The binder covered a loop-rich surface on a DUF1462 family protein from Thermicanus, where aromatic rings, prolines and glycines lie beside acidic side chains. All structures and binding effects described here were computed, and however reasonable they look, none was measured.

Target sequence: MKPLEIIVIGSENYCATCIGAPSSRETASWLQSALSRRYDPSQFFVRYIDMDSVSGEEGISFLKDIEGDPFYPVIVIGGRVVSEGPPSLKGLYQELEQVGLKAKQKTSLAGG

Starting minibinder, 68 residues: SFSRADRRELRRIFRGRPMQLQYWLLSRMLERKGIDPSEAKLREIRRFMREHPGQPEEIARAVVRILN

A model of the two together, with the target as the first chain:
């Protein structure tokens, strides 16, 4: 089974003056770590697309479904935009489980 | 519910800065208040922001209405 690709699309130039805001690249790195706590890393892979690089051509195709300016970072799962702006893990869990990811089984040893 | 101070903060968020930063600051405010809106509500807020650029009073009222 191939890992699910989770695409994070960002533009580093768009928010260069946003003091204190995490970059979209930092968000992608954070998502890889955060999702690994809930899902075995063999099931998914986070890939970052920088709209300011040559790979931005691929990003344009995903962003066509957004009317108006995107709120970066944009998250794409299964070719569909599922989130714009700072992500909600709860919302992402729902999207990921709908496409077949399985949460790690929690073992309640001493507490139940 | 949003207090009078919260409503002032919302108006300040939507004034005089790029829409990208406006949305980020909103997200931080909601996190501080323990509000975790559904994606559908967030999409509604984003749509309203795109449709009402430069209208901080209207956007702030819409956020309160959508999240209440």
């Amino acid at each position: 089974m191939k890992p699910l690709e989770i695409i994070v699309i960002g533009s580093e130039n768009y928010c260069a003056t946003c003091i204190g805001a995490p970059s979209s690249r930092e968000t992608a790195s954070w998502l890889q770590s955060a999702l690994s706590r809930r899902y075995d890393p063999s099931q998914f892979f986070v890939r970052y697309i920088d709209m300011d690089s040559v790979s931005g051509e691929e990003g344009i195709s995903f962003l066509k479904d957004i009317e108006g300016d995107p709120f970066y970072p944009v998250i794409v799962i299964g070719g569909r935009v599922v989130s714009e702006g700072p992500p909600s893990l709860k919302g992402l869990y729902q999207e990921l489980e709908q496409v077949g990811l399985k949460a790690k089984q929690k073992t309640s040893l001493a507490g139940g | 519910s949003f207090s009078r101070a919260d409503r002032r903060e919302l108006r300040r968020i939507f004034r005089g800065r790029p829409m990208q930063l406006q949305y980020w600051l909103l997200s931080r405010m909601l996190e501080r208040k323990g509000i975790d809106p559904s994606e559908a509500k967030l999409r509604e807020i984003r749509r309203f922001m795109r449709e009402h650029p430069g209208q901080p009073e209207e956007i702030a009222r819409a956020v309160v209405r959508i999240l209440n």

From the binder's second helix, Met19, Gln20 and Tyr23 met target Phe71, while Leu21, Trp24 and Ser27 lay against nearby loops. Its third helix brought Arg46, Met49 and Arg50 to the same ring. Each mutant was compared with the parent sequence, meaning the best design up to that point.

## Mutant 1: R46E+R50Y

R46E+R50Y was predicted to be very harmful. Both binder arginines had formed salt bridges with target Glu84, and the mutant could not be placed reliably. A glutamate facing that acid may have been repelled, though the two substitutions were not separated.

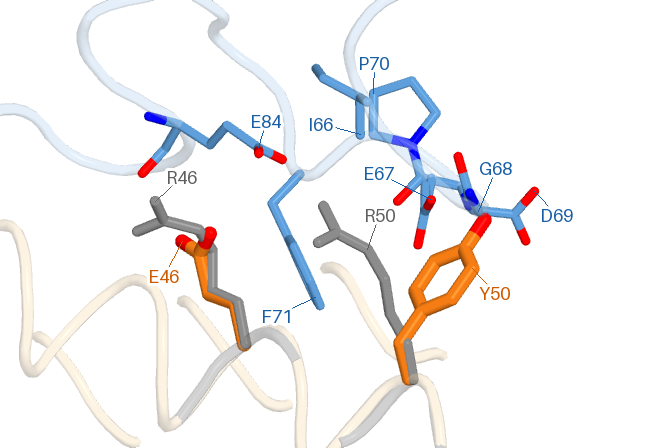
R46E+R50Y laid onto the parent's pose near target Phe71 and Glu84, with old side chains gray, new ones orange and target residues blue. The close-ups each come from a single predicted structure, whose polar contacts are dashed; the discussion ignores those that don't recur across predictions.

## Mutant 2: L21A

L21A was predicted to stabilize the complex and was carried forward. Binder Leu21 had rested on target Cys18, whereas alanine only grazed Cys15, Thr17 and Cys18. Binder Trp24 gained contact with target Pro86, so the smaller side chain may have let the helix settle better.

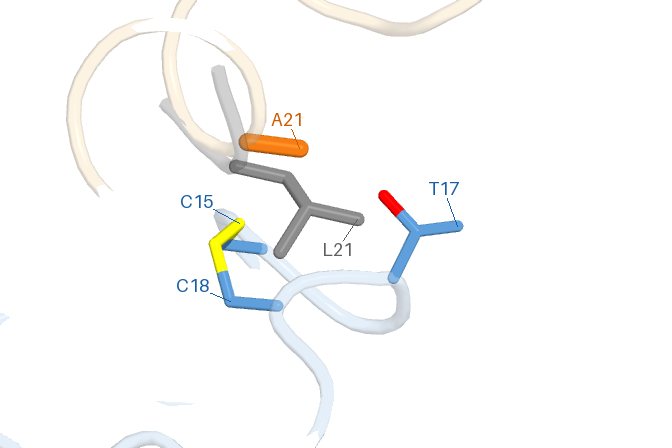
L21A beside target Cys15, Thr17 and Cys18.

## Mutant 3: R46P+R50A

The predicted effect of R46P+R50A was strongly negative, and no dependable pose emerged. Neither replacement could preserve the salt bridges to target Glu84, nor could alanine reproduce the hydrogen bonds from binder Arg50 to the backbone of target Glu67 and Asp69. Proline may also have distorted the helix.

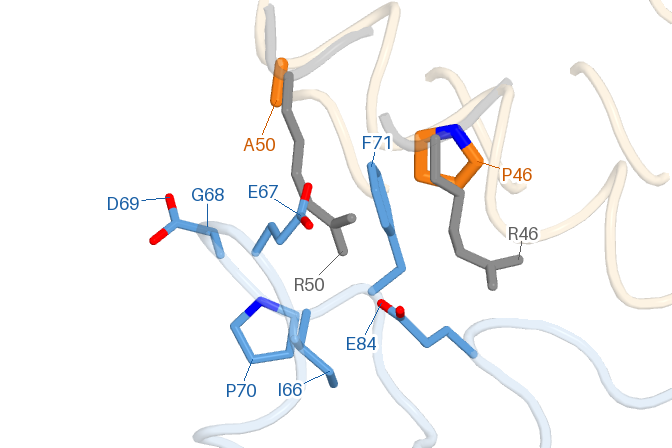
R46P+R50A laid onto the parent's pose near target Glu67, Asp69 and Glu84.

## Mutant 4: P18V+Q20R

P18V+Q20R was computed to be unfavorable. Binder loop position 18 only brushed target Thr17 with either residue. Binder Arg20 gained a salt bridge to target Asp69 but lost glutamine's contact with Phe71 and its hydrogen bonds to the Pro70 and Tyr72 backbone. Binder Tyr23 also lost its packing against target Gly85 and Pro86. The new charge pair apparently did not repay these losses.

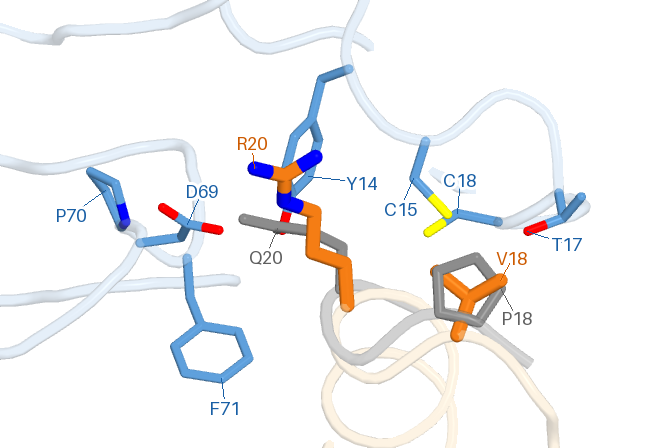
P18V+Q20R with target Tyr14, Thr17, Asp69 and Pro70.

## Mutant 5: Y23L

Y23L was predicted to destabilize the complex severely. The binder's tyrosine had spanned target Phe71, Gly85 and Pro86, and with leucine the placement became uncertain. A shorter, branched side chain probably could not cover what the flat ring had.

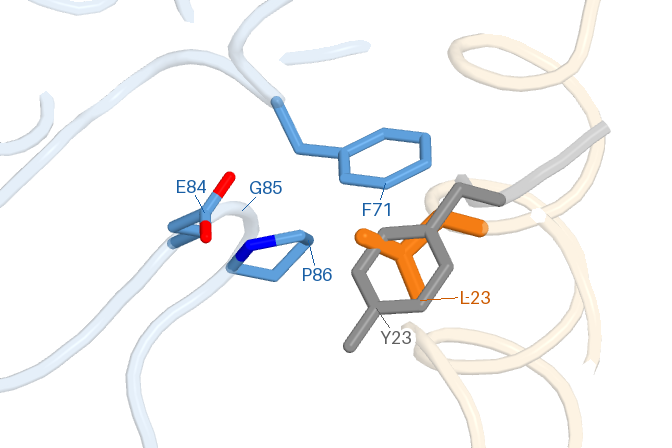
Y23L beside target Phe71, Gly85 and Pro86.

## Mutant 6: M49A

For M49A, the predicted effect was sharply negative. Binder Met49 had leaned on target Phe71, and trimming it left no trustworthy pose. Methionine's flexible, sulfur-containing chain fits well against aromatic rings, and alanine was presumably too short to reach.

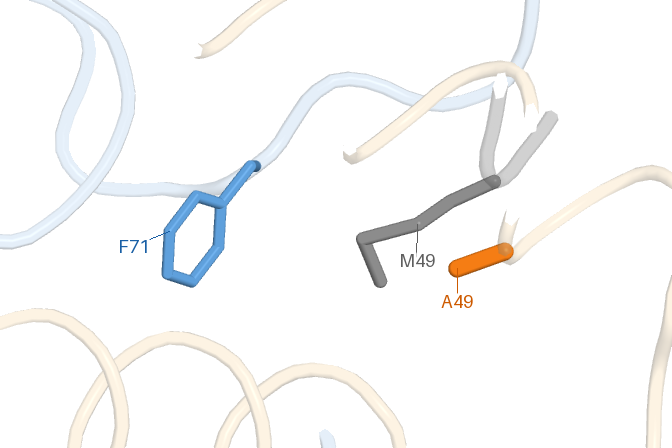
M49A next to target Phe71.

## Mutant 7: W24Y+S27V

W24Y+S27V was predicted to be helpful, and both substitutions entered the parent sequence. Binder Tyr24 kept tryptophan's contacts with target Ala21, Pro22 and Pro86 while giving up Cys18 and Gly20. Binder Val27, like serine, touched target Pro86. Valine may suit that nonpolar ring better, but either substitution could have supplied the gain.

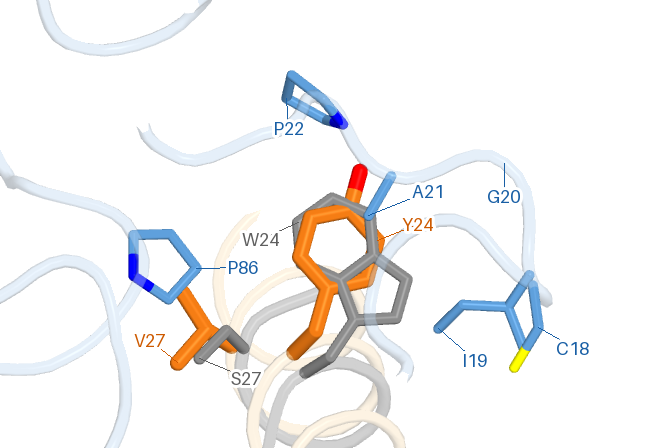
W24Y+S27V with target Ala21, Pro22 and Pro86.

## Mutant 8: R12E+R50H

R12E+R50H was computed to be favorable and became the parent sequence. Position 12, in the binder's first helix, had no lasting target contact before or after. Binder His50 lost the salt bridge to target Glu84 but kept the hydrogen bonds to the Glu67 and Asp69 backbone, nestling against Gly68, Asp69 and Phe71. That bridge thus appeared dispensable, although neither substitution could be credited alone.

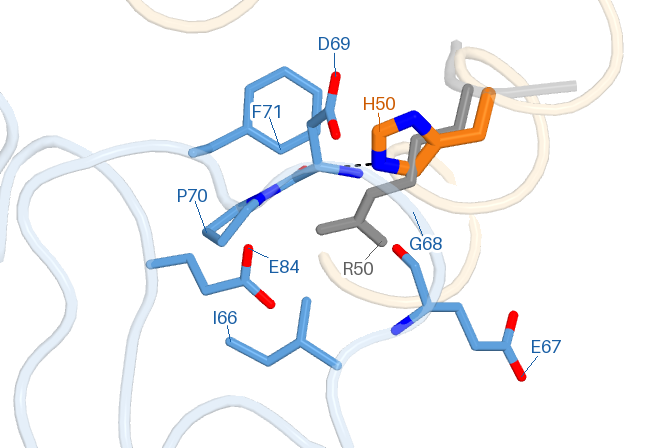
R50H among target Glu67, Asp69, Phe71 and Glu84.

## Mutant 9: Q20M+Y24F

Q20M+Y24F was predicted to be highly harmful, with no reliable placement. Methionine could not replace the hydrogen bonds from binder Gln20 to the backbone of target Pro70 and Tyr72, a plausible cause. However, binder Tyr24, which lay against target Ile19, Ala21, Pro22 and Pro86, lost its hydroxyl at the same time.

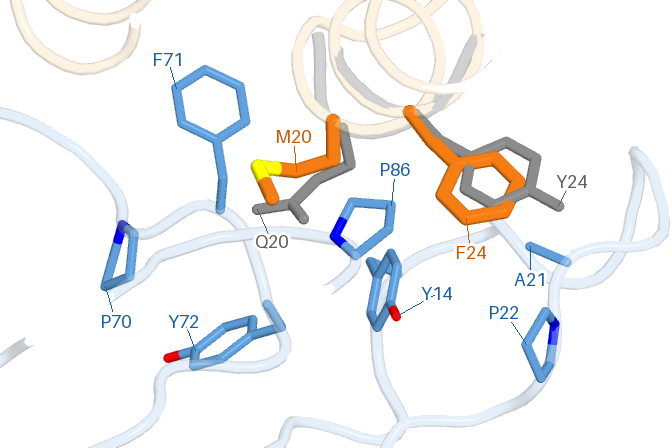
Q20M+Y24F laid onto the parent's pose near target Pro22, Pro70 and Tyr72.

## Mutant 10: E39K+R46F

The pair E39K+R46F was computed to be very unfavorable and gave no convincing pose. Binder Glu39 had only skimmed target Val82, Ser83 and Glu84. The likelier cause was removal of binder Arg46, since phenylalanine offers no charge to pair with target Glu84.

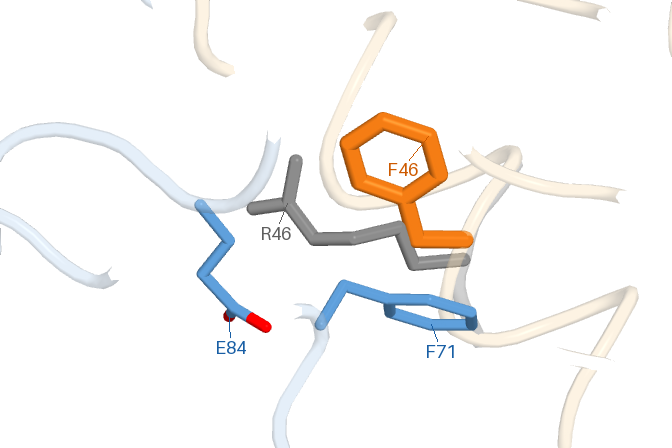
R46F laid onto the parent's pose near target Phe71 and Glu84.

## Mutant 11: R46K

R46K was predicted to destabilize the complex greatly. Lysine still touched target Phe71, but a hydrogen bond to the Glu84 backbone replaced the salt bridge. Target Glu67 also lost its salt bridge with binder Arg47 and its backbone hydrogen bond with binder His50. Positive charge alone seemed insufficient, perhaps because the site needs arginine's reach and flat guanidinium group.

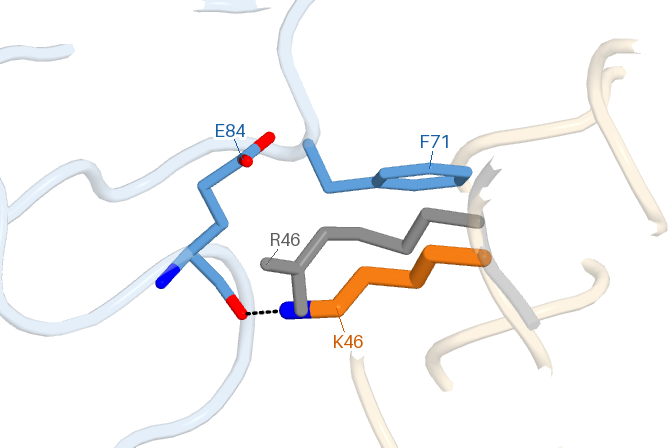
R46K beside target Phe71 and Glu84.

## Mutant 12: L25F+R47K

L25F+R47K was predicted to be harmless but brought no gain, so it was not kept. Binder Phe25 contacted target Ile19 as leucine had. Binder Lys47 lost arginine's salt bridge to target Glu67 and scarcely reached that residue, suggesting a minor bridge unless phenylalanine compensated.

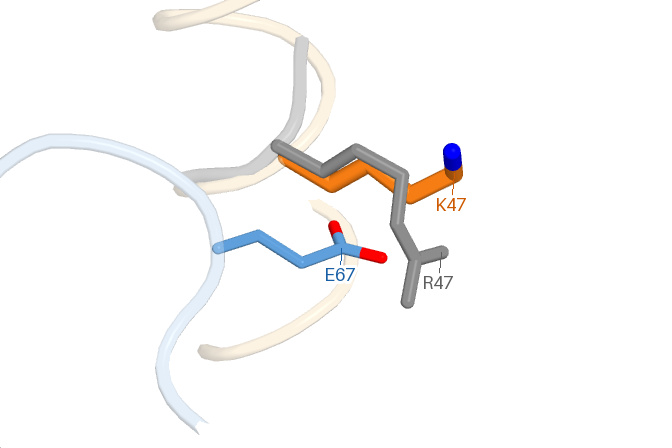
R47K next to target Glu67.

## Mutant 13: V27F+R46Y

With V27F+R46Y, the predicted effect was heavily negative and the pose unresolved. Tyrosine could not form the salt bridge that binder Arg46 had made with target Glu84. Phenylalanine may also have been too bulky where binder Val27 had met target Pro86.

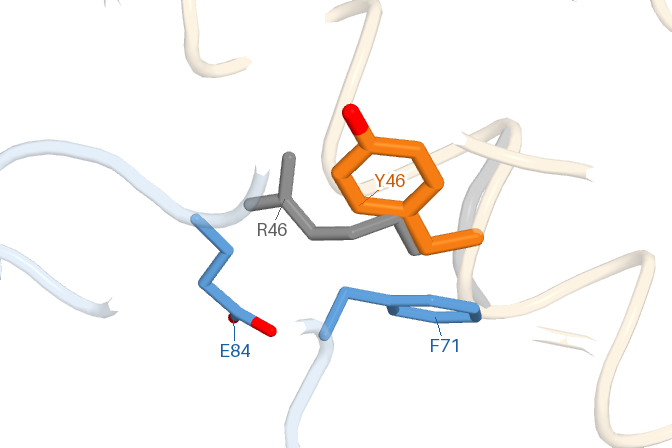
R46Y laid onto the parent's pose near target Phe71 and Glu84.

## Mutant 14: L25D+R46Q

L25D+R46Q was computed to be strongly unfavorable, leaving no credible placement. Aspartate put a charge where binder Leu25 had touched target Ile19, and glutamine removed the charge that paired with target Glu84. Given the R46K result, losing the arginine could have been enough.

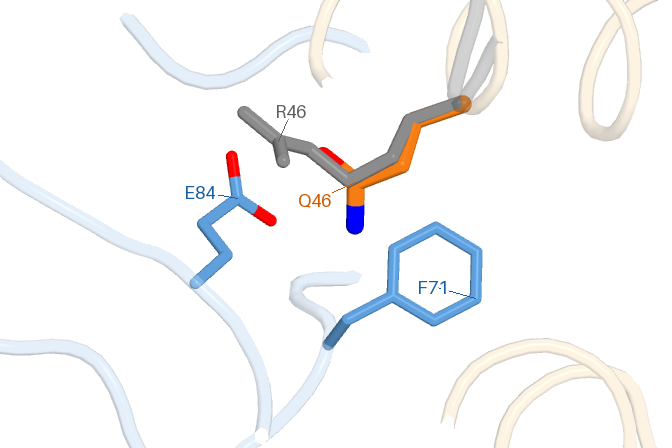
R46Q laid onto the parent's pose near target Phe71 and Glu84.

## Mutant 15: L25D+M49Y

The predicted effect of L25D+M49Y was roughly neutral, and the parent sequence stayed. Binder Asp25 let go of target Ile19, while binder Tyr49 maintained contact with target Phe71. Binder Met19 and His50 gained packing against target Asp69 and Glu67, respectively. Position 49 seemed to accept another large side chain, and the tolerance of L25D pointed toward R46Q as the previous mutant's problem.

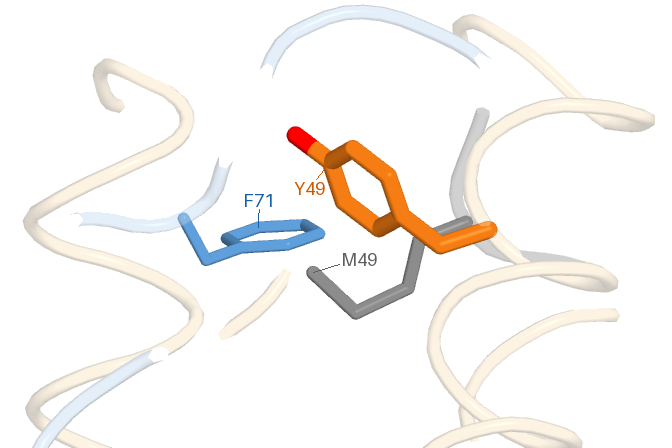
M49Y next to target Phe71.

## Mutant 16: M19L

M19L was computed to be about neutral and was not carried forward. Leucine lay against target Phe71 as methionine had, so a similarly sized hydrophobic side chain apparently served equally well.

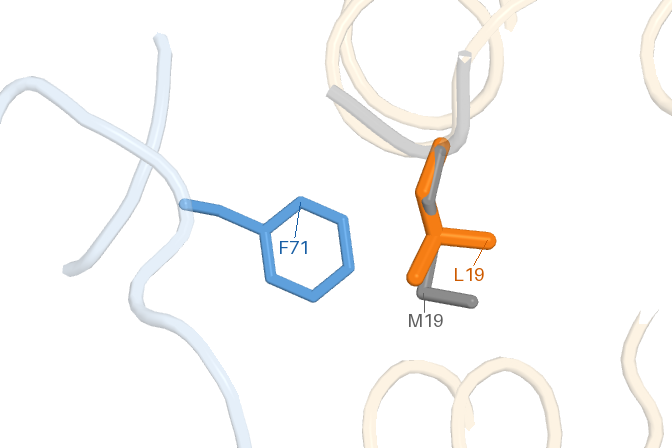
M19L next to target Phe71.

## Mutant 17: Y23F+E39R

Y23F+E39R was predicted to be harmful. Binder Phe23 retained contact with target Phe71 and Gly85 and added Pro86. Binder Arg39 engaged the target more than glutamate had, touching Val82, hydrogen bonding to the Val81 backbone and pairing with Glu95, but it also approached target Arg80. That repulsion or the missing tyrosine hydroxyl might have been responsible; the contacts did not settle it.

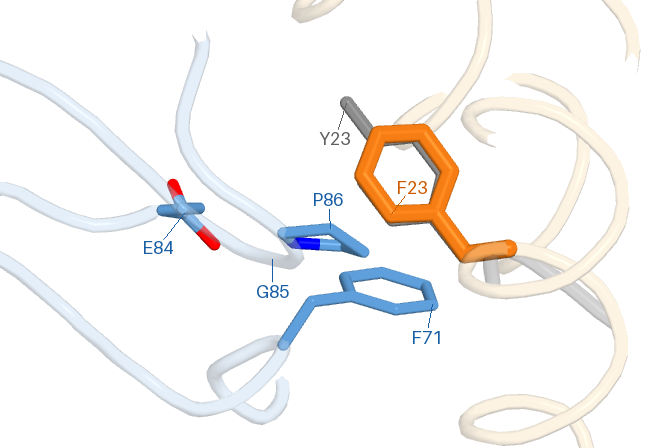
Y23F beside target Phe71, Gly85 and Pro86.

## Mutant 18: R46L+H50F

R46L+H50F was predicted to destabilize the complex severely, and no reliable pose was found. These nonpolar side chains could supply neither the salt bridge to target Glu84 nor the hydrogen bonds to the Glu67 and Asp69 backbone, which probably explained the decline.

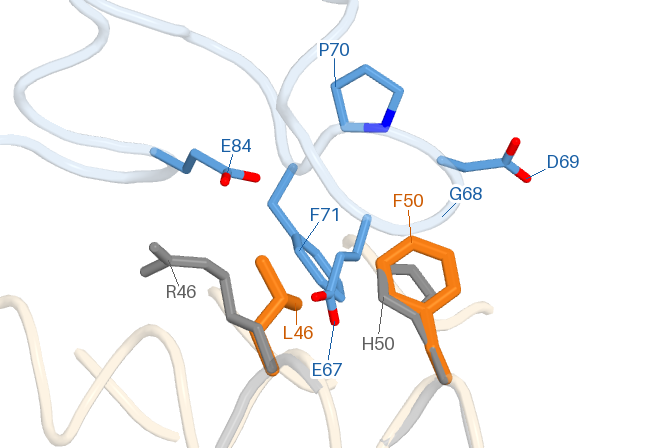
R46L+H50F laid onto the parent's pose near target Glu67, Asp69 and Glu84.

## What the predictions favored

The best design was mutant 8, carrying R12E+L21A+W24Y+S27V+R50H. It was computed to be far more favorable than the starting binder, with a confidently modelled interface.

Final sequence: SFSRADRRELREIFRGRPMQAQYYLLVRMLERKGIDPSEAKLREIRRFMHEHPGQPEEIARAVVRILN

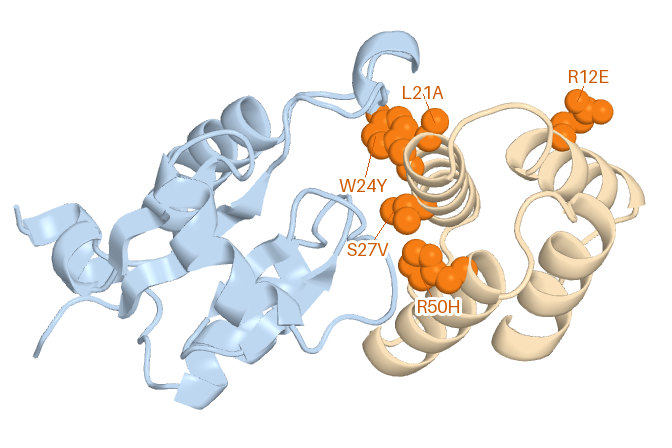
The whole final complex, with the target pale blue, the binder pale orange and side chains that differ from the start as orange spheres.

The predictions favored surrounding target Phe71 with substantial binder side chains: tyrosine at 23, methionine or leucine at 19, and methionine or possibly tyrosine at 49. Around this core they favored specific polar partners, with binder Arg46 pairing with target Glu84, and binder Gln20 and His50 hydrogen bonding to the backbone of the target loop from Glu67 to Tyr72. Alanine was preferred to leucine at binder position 21, and binder Tyr24 and Val27 together suited the proline-rich patch. Binder positions 25 and 47 appeared more forgiving.

The clearest changes to avoid were shrinking binder Tyr23 to leucine, trimming Met49 to alanine and replacing Arg46, even with lysine. Both mutants that replaced binder Gln20 were also predicted to be harmful, although each carried a second substitution.